Designing a small binder for a Stephania gag domain protein

A protein surface that mixes hydrophobic and charged side chains asks two things of a binder: it must cover the greasy patches without stranding the charges beside them. That was the problem posed by this largely helical site on a retrotransposon gag domain-containing protein from Stephania. All structures and binding effects described here came from computation, not experiment.

Target sequence: MSEAAKMVKDFMRFNPTYFTGVSDPEVAGRWLMTHRRLHQLLEVPEADQARISGYCLRGQAAVWWTTYTDIHSTPSTWAEFRQSFLDEYIPTEVQLRLREQFLGLRQGTMSVSQYMDRFRYLMMYAMDVANSERLQIYYFIRGLDERIGGVIVATGARRYDCL

Starting binder sequence: MEEERTFEIPIPPLDDEDEDDVEELAVIIIILLLSKAGIKSLTVETDNASIKVTREGNTVQAEIKGKEVDWLDILMSILKVAEEKQEKEQ

Here is the predicted structure of the unmutated complex.
């Protein structure tokens, strides 16, 4: 069995989610996030990730994918795939609005789990600013509510005197 | 009662630095989160890394084994533990 065929087989055994072409930013963003994480878990080479995820495009999304790859070739980076996918299904103004929501994201009244889920989802629309792990950590911590560390209020400023 | 404050962690110039700088930042954040939760020791195991942090009074020791550590996932995991601990302290 070729390495390419084994890679697809291993990916499909995890029952990856399918996308049918719904213009819903949460559905589209979650699909991309879930697939990227599965590629990372299975150590799929980046050059193969779009091709393999393309097998999970159904309905109208399969039609789009066939047309897109006939014209443009299969993307060799996840960033190209993600942006092409989003541009097809999510209007630019919606994408920009979600990017702004990421930049303003605060935990507020959300639980930690809700904040984490929201952070991961919105980050898909802000990969141009959250393009390094250091920046991702920065934005994540910046948005944390002091409710988690309510008992640290008096010491927080001292710990960060390097301002 | 202590006054609530947000914290800001300085981020040095990113493009010139490598994984060591991210590791240093993440360890500092882990220490702060453990201190907030009153946790003295924590071990986090991932598919490709093991991180053990131990706090003894005013000293903290961290052992990090592995490569390509996903620091964001580790921080999120620790944050869940810290939140659970604080919720139990009625």
């Amino acid at each position: 069995m070729s390495e390419a065929a084994k890679m697809v087989k291993d990916f499909m055994r995890f029952n990856p989610t399918y996308f049918t072409g719904v213009s819903d930013p949460e559905v589209a963003g979650r699909w991309l996030m879930t697939h990227r994480r599965l590629h990372q878990l299975l150590e799929v080479p980046e050059a193969d990730q779009a091709r393999i995820s393309g097998y999970c495009l159904r309905g109208q999304a399969a039609v789009w994918w066939t047309t897109y790859t006939d014209i443009h070739s299969t993307p060799s980076t996840w960033a190209e795939f993600r942006q092409s996918f989003l541009d097809e299904y999510i209007p630019t103004e919606v994408q920009l609005r979600l990017r702004e929501q990421f930049l303003g994201l605060r935990q507020g009244t959300m639980s930690v789990s809700q904040y984490m889920d929201r952070f991961r989802y919105l980050m898909m629309y802000a990969m141009d600013v959250a393009n390094s792990e250091r920046l991702q950590i920065y934005y994540f911590i910046r948005g944390l509510d002091e409710r988690i560390g309510g008992v640290i209020v008096a010491t927080g400023a001292r710990r960060y005197d390097c301002l | 009662m202590e006054e609530e404050r947000t914290f800001e962690i300085p981020i040095p110039p990113l493009d010139d630095e490598d994984e060591d700088d991210v590791e240093e930042l993440a360890v500092i954040i882990i220490i702060l989160l453990l201190s907030k939760a009153g946790i003295k020791s924590l071990t986090v195991e991932t598919d490709n890394a093991s991180i053990k942090v131990t706090r003894e009074g005013n000293t903290v020791q961290a052992e990090i084994k592995g490569k390509e550590v996903d620091w964001l996932d580790i921080l999120m995991s620790i944050l869940k533990v810290a939140e659970e601990k604080q919720e139990k302290e009625q």

The starting binder used two helices. The first laid V22 against target E133 and R134, and I29 against target I141. The second set L72, L75, M76 and L79 along a hydrophobic surface that included target V112, M116, I137 and F140, while binder D73 formed a salt bridge with target R120. Each mutant was built from the incumbent, the best design up to that point, and compared with it.

The first mutant changed L to N at position 72, in the second helix. The leucine lay against target I137 and F140, and its backbone hydrogen bonded to target E133. Predicted affinity fell, and no reliable pose emerged. A polar amide was probably a poor substitute on such a hydrophobic patch.

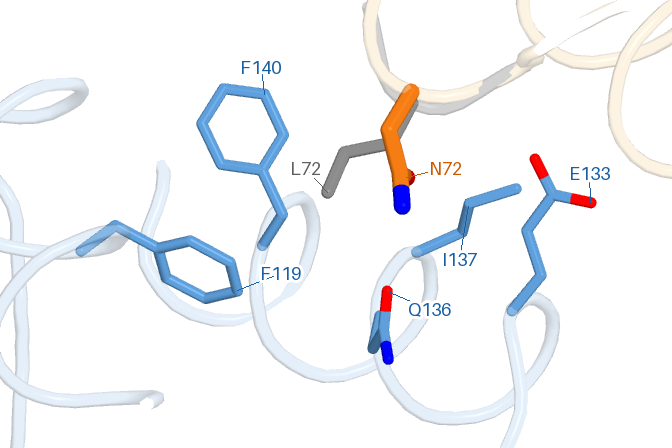
L to N at position 72, overlaid on the earlier pose near target E133, I137 and F140, with the old side chain gray, the new one orange and target residues blue. Each close-up shows one of several predicted models, with close polar atoms joined by dashes; the text follows the consensus of the predictions, so the two can differ.

Next came E to Y at position 8, in a strand, and I to Y at position 11, in a loop. Neither original residue had a lasting contact with the target. Predicted affinity was essentially unchanged, and the incumbent stayed. The pose moved, but neither tyrosine found a steady partner.

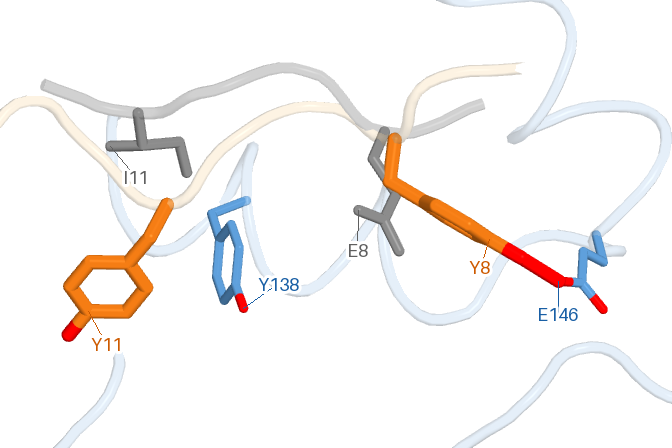
E to Y at position 8 and I to Y at position 11, with target Y138 and E146.

Another mutant paired E to K at position 3 with I to A at position 9, both in loops. E3 had no steady contact, and I9 only grazed target Y160. The pair was computed to be neutral and was dropped. The binder shifted and neither new residue engaged the target, suggesting that these side chains contributed little.

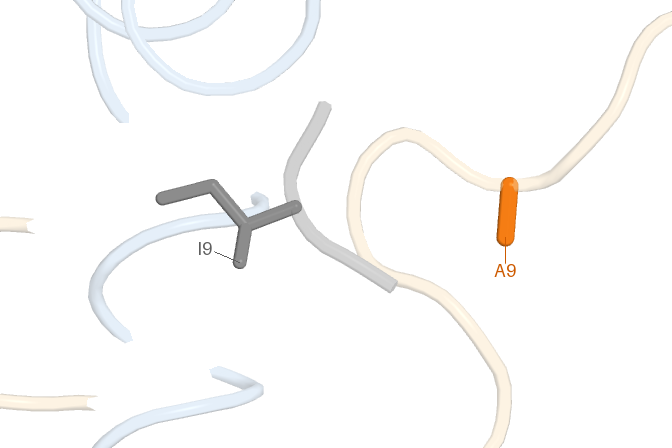
I to A at position 9, with no target residue near enough to show.

In the second helix, A to V at position 82 replaced a residue that made no consistent target contact. This was predicted to improve binding, and the mutant became the incumbent. The pose shifted, but the valine had no steady partner either, so the contacts did not explain the gain.

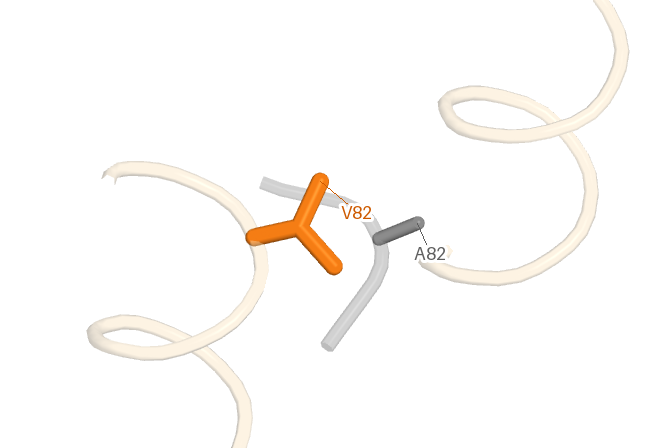
A to V at position 82, with no target residue near enough to show.

Three loop replacements followed: D to L at position 16, E to Y at position 19 and V to G at position 69. D16 had brushed target R134, V69 had brushed target E133, and E19 had no regular partner. Predicted affinity rose sharply, and all three were carried forward. In a shifted pose, L16 rested against target R134 and Y138, the backbones of L16 and Y19 hydrogen bonded to R134, and that of G69 bonded to target E133. Binder P13 also met target V151 and V153, binder L14 paired backbone to backbone with target I152, and binder D70 lost its like-charge encounter with E133. Better seating of the loops was a plausible cause, though no single replacement could be credited.

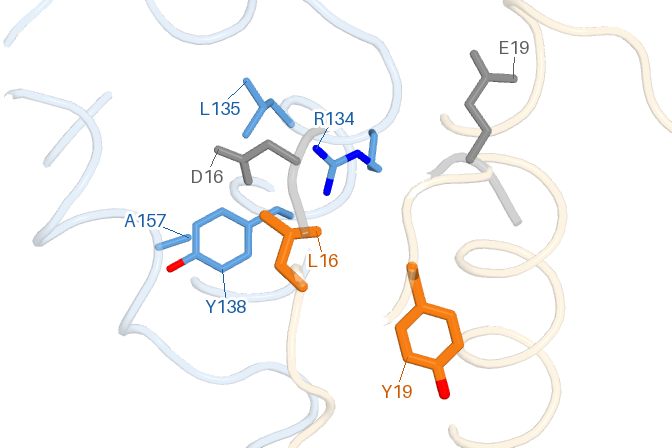
D to L at position 16 and E to Y at position 19, with target R134, L135 and Y138.

The first helix then received V to L at position 22 and L to F at position 32. V22 sat against target E133 and R134, while L32 just reached target I152. Predicted binding held level, so neither was kept. L22 retained the same partners and F32 leaned on I152, but binder L14 switched its backbone pairing to target V151 and V153. The larger side chains seemed to trade contacts without net benefit.

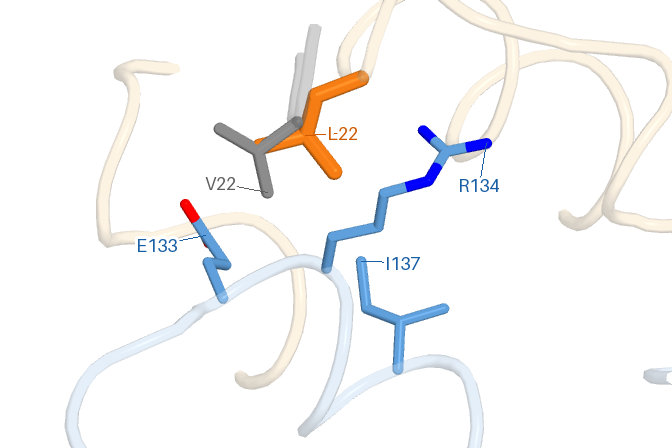
V to L at position 22, with target E133, R134 and I137.

K to E at position 36, in the first helix, was combined with L to F at position 72. K36 skirted target E146, I148 and G150, and L72 nestled among target M123, I137 and F140. The combination was predicted to destabilize the complex severely, and it yielded no dependable pose. The ring may have crowded the leucine's site, or the glutamate may have been repelled by target E146; the two could not be separated.

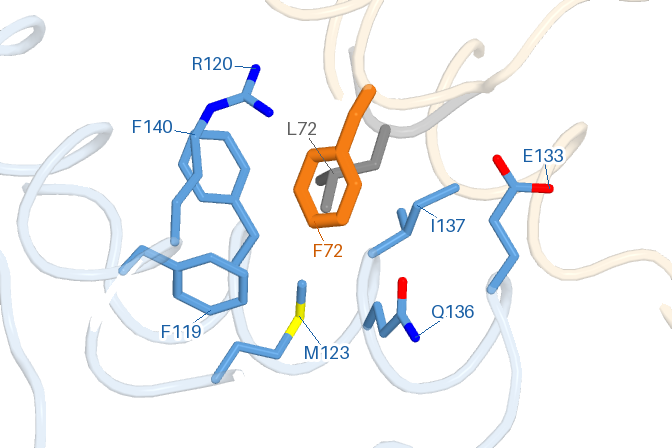
L to F at position 72, overlaid on the earlier pose among target F119, M123, I137 and F140.

L to Q at position 25 altered a first-helix residue that rested on target R134 and I137. This replacement was predicted to diminish binding greatly. The glutamine kept only a glancing contact with R134, and as the pose moved, binder P13 and L14 lost their hold on target residues 151 to 153. The leucine had probably steadied the helix by covering I137, a job ill suited to a polar side chain.

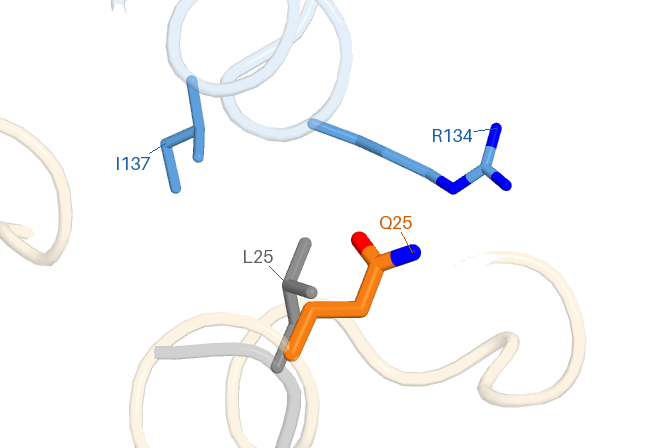
L to Q at position 25, with target R134 and I137.

Back in the loop, Y to A at position 19 accompanied D to E at position 20. Y19 bonded to target R134 through its backbone, and D20 lightly touched the same arginine. The pair was computed to be unfavorable. Both interactions survived, yet binder P13 again left target V151 and V153, and L14 lost its pairing with target I152. The replacements may have acted indirectly, through the shape of the loop.

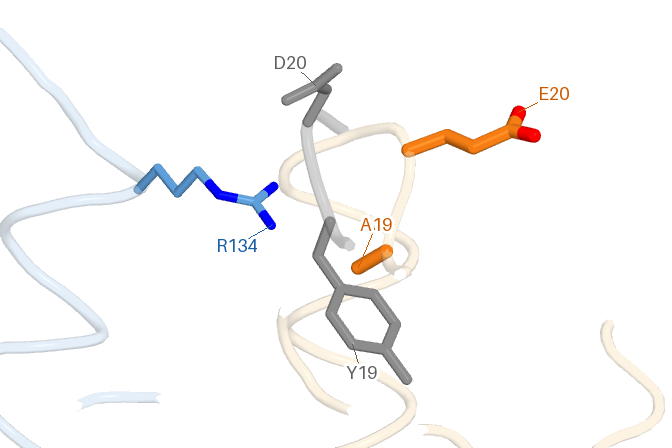
Y to A at position 19 and D to E at position 20, with target R134.

The next mutant carried D to L at position 70 and L to A at position 79. D70, in the loop before the second helix, made a backbone hydrogen bond to target E133, while L79 contacted target V112, M116, F140 and L144. Together they were predicted to boost binding, giving a new incumbent. L70 kept the backbone bond and A79 still reached V112 and L144. Binder L72, M76 and K80 gained contacts with target Q136, F119 and V112, respectively. Perhaps alanine let the helix settle closer, or removing an acid near E133 helped; neither replacement was tested alone.

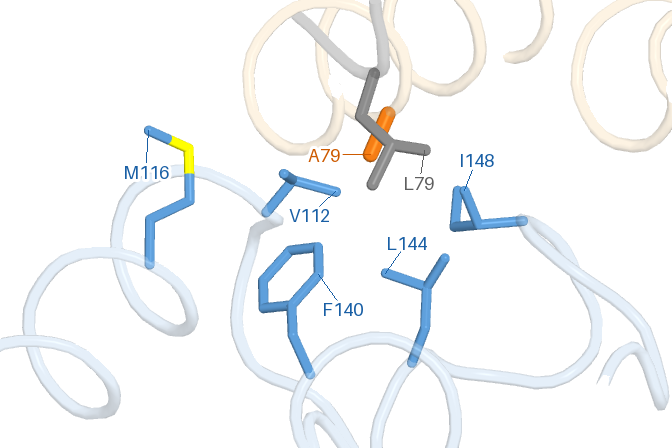
L to A at position 79, with target V112, M116, F140 and L144.

K to G at position 67, E to V at position 68 and E to R at position 83 were then made together. The loop residues K67 and E68 grazed target E43 and E133, respectively. E83, in the second helix, touched target S111, V112 and I148, hydrogen bonded to the V112 backbone and formed a salt bridge with target R147. Predicted affinity fell steeply. R83 now brought a positive charge close to R147, G67 and V68 had no steady contacts, and binder G69 and L70 lost their bonds to E133. Charge reversal was a likely culprit, although the loop replacements could have shared the blame.

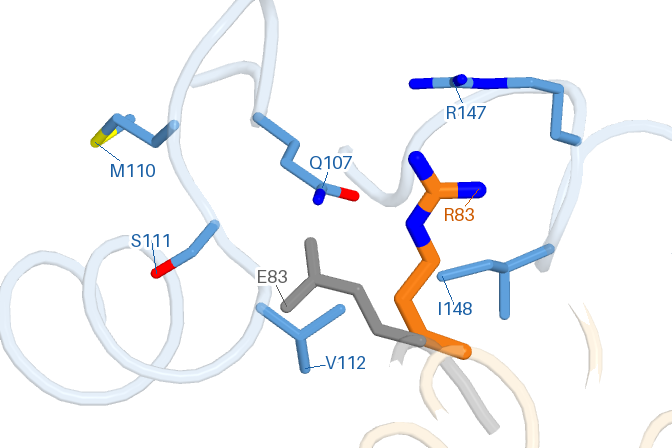
E to R at position 83, with target S111, V112, R147 and I148.

P to Y at position 13 came with L to M at position 14. In this loop, P13 lay on target V153 and A154, and L14 met target I152 through both contact and backbone pairing. The mutant was predicted to impair binding. Y13 reached target R158 instead, while M14 lost the pairing and only skimmed I152 and V153. The original residues probably held the loop in better register.

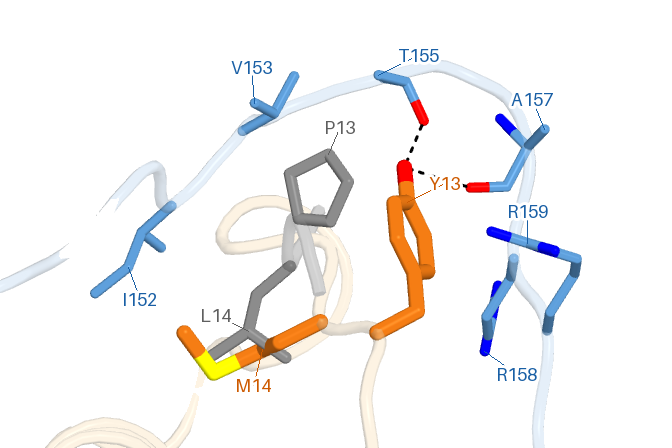
P to Y at position 13 and L to M at position 14, with target I152, V153 and R158.

Another mutant combined P to S at position 12, A to L at position 26 and K to P at position 80. P12 rested on target I152, A26 was marginally in touch with target I137, and K80 lay across target V112 and M116. The set was computed to be strongly unfavorable. The binder adopted a different pose, with S12 and P80 disengaged and L26 still only brushing I137. Proline lacks the amide hydrogen a helix needs, so distortion of the second helix was plausible, though unproven.

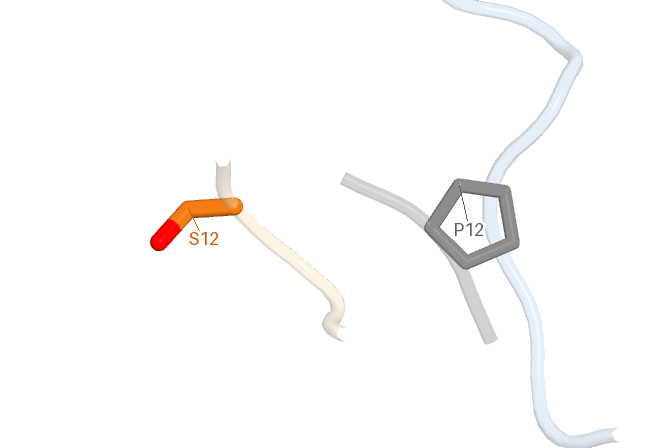
P to S at position 12, with no target residue near enough to show.

L to P at position 14 was tried with Y to E at position 19. L14 was paired with the backbone of target I152, and Y19 by now only grazed target R134. Predicted affinity dropped. P14 made a backbone hydrogen bond to target Y160 in place of the pairing, and E19 remained at the fringe of R134. Proline's inability to donate a backbone hydrogen bond may have mattered, but the glutamate's share was unknown.

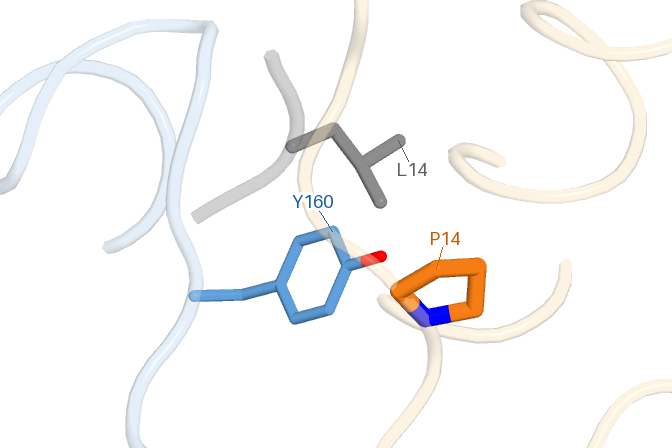
L to P at position 14, with target Y160.

L to Y at position 16 replaced a residue that leaned on target Y138 and bonded through its backbone to target R134. The computed effect was negligible, and the incumbent stood. Tyrosine hydrogen bonded to R134 and contacted target R134, L135 and Y138, suggesting that either large side chain could serve here.

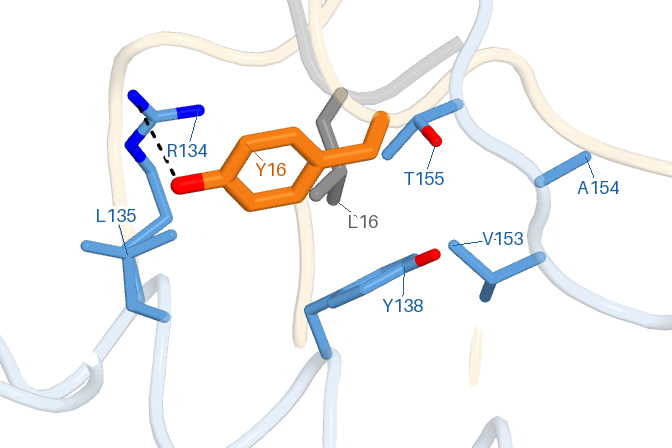
L to Y at position 16, with target R134, L135 and Y138.

The best design overall therefore carried L16, Y19, G69, L70, A79 and V82. It was predicted to bind far better than the start, through a confidently modelled interface in which V82 now touched target I148.

Final binder sequence: MEEERTFEIPIPPLDLEDYDDVEELAVIIIILLLSKAGIKSLTVETDNASIKVTREGNTVQAEIKGKEGLWLDILMSIAKVVEEKQEKEQ

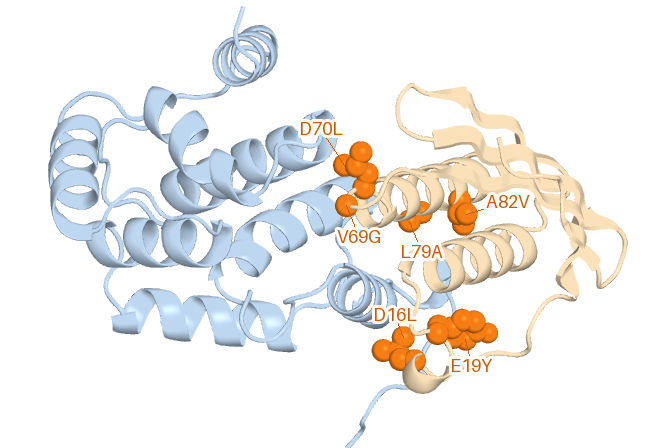
The final complex, with the target pale blue, the binder pale orange and side chains that differ from the start as orange spheres.

For this target, the predictions favored a hydrophobic center, with binder L25 and L72 covering target I137 and F140, supported by I29, L75 and M76. Alanine sufficed at position 79, alongside L70, and valine was preferred to alanine at 82. At the edges, the favored design placed acids at 73 and 83 opposite target arginines, offered the backbone of residues 69 to 72 to target E133, and kept P12, P13 and L14 along target residues 152 to 154, with leucine or tyrosine at 16. The predictions argued most clearly against polar amides at 25 and 72. From combined replacements, they also cautioned against phenylalanine at 72, a positive charge at 83 and proline at 14 or 80.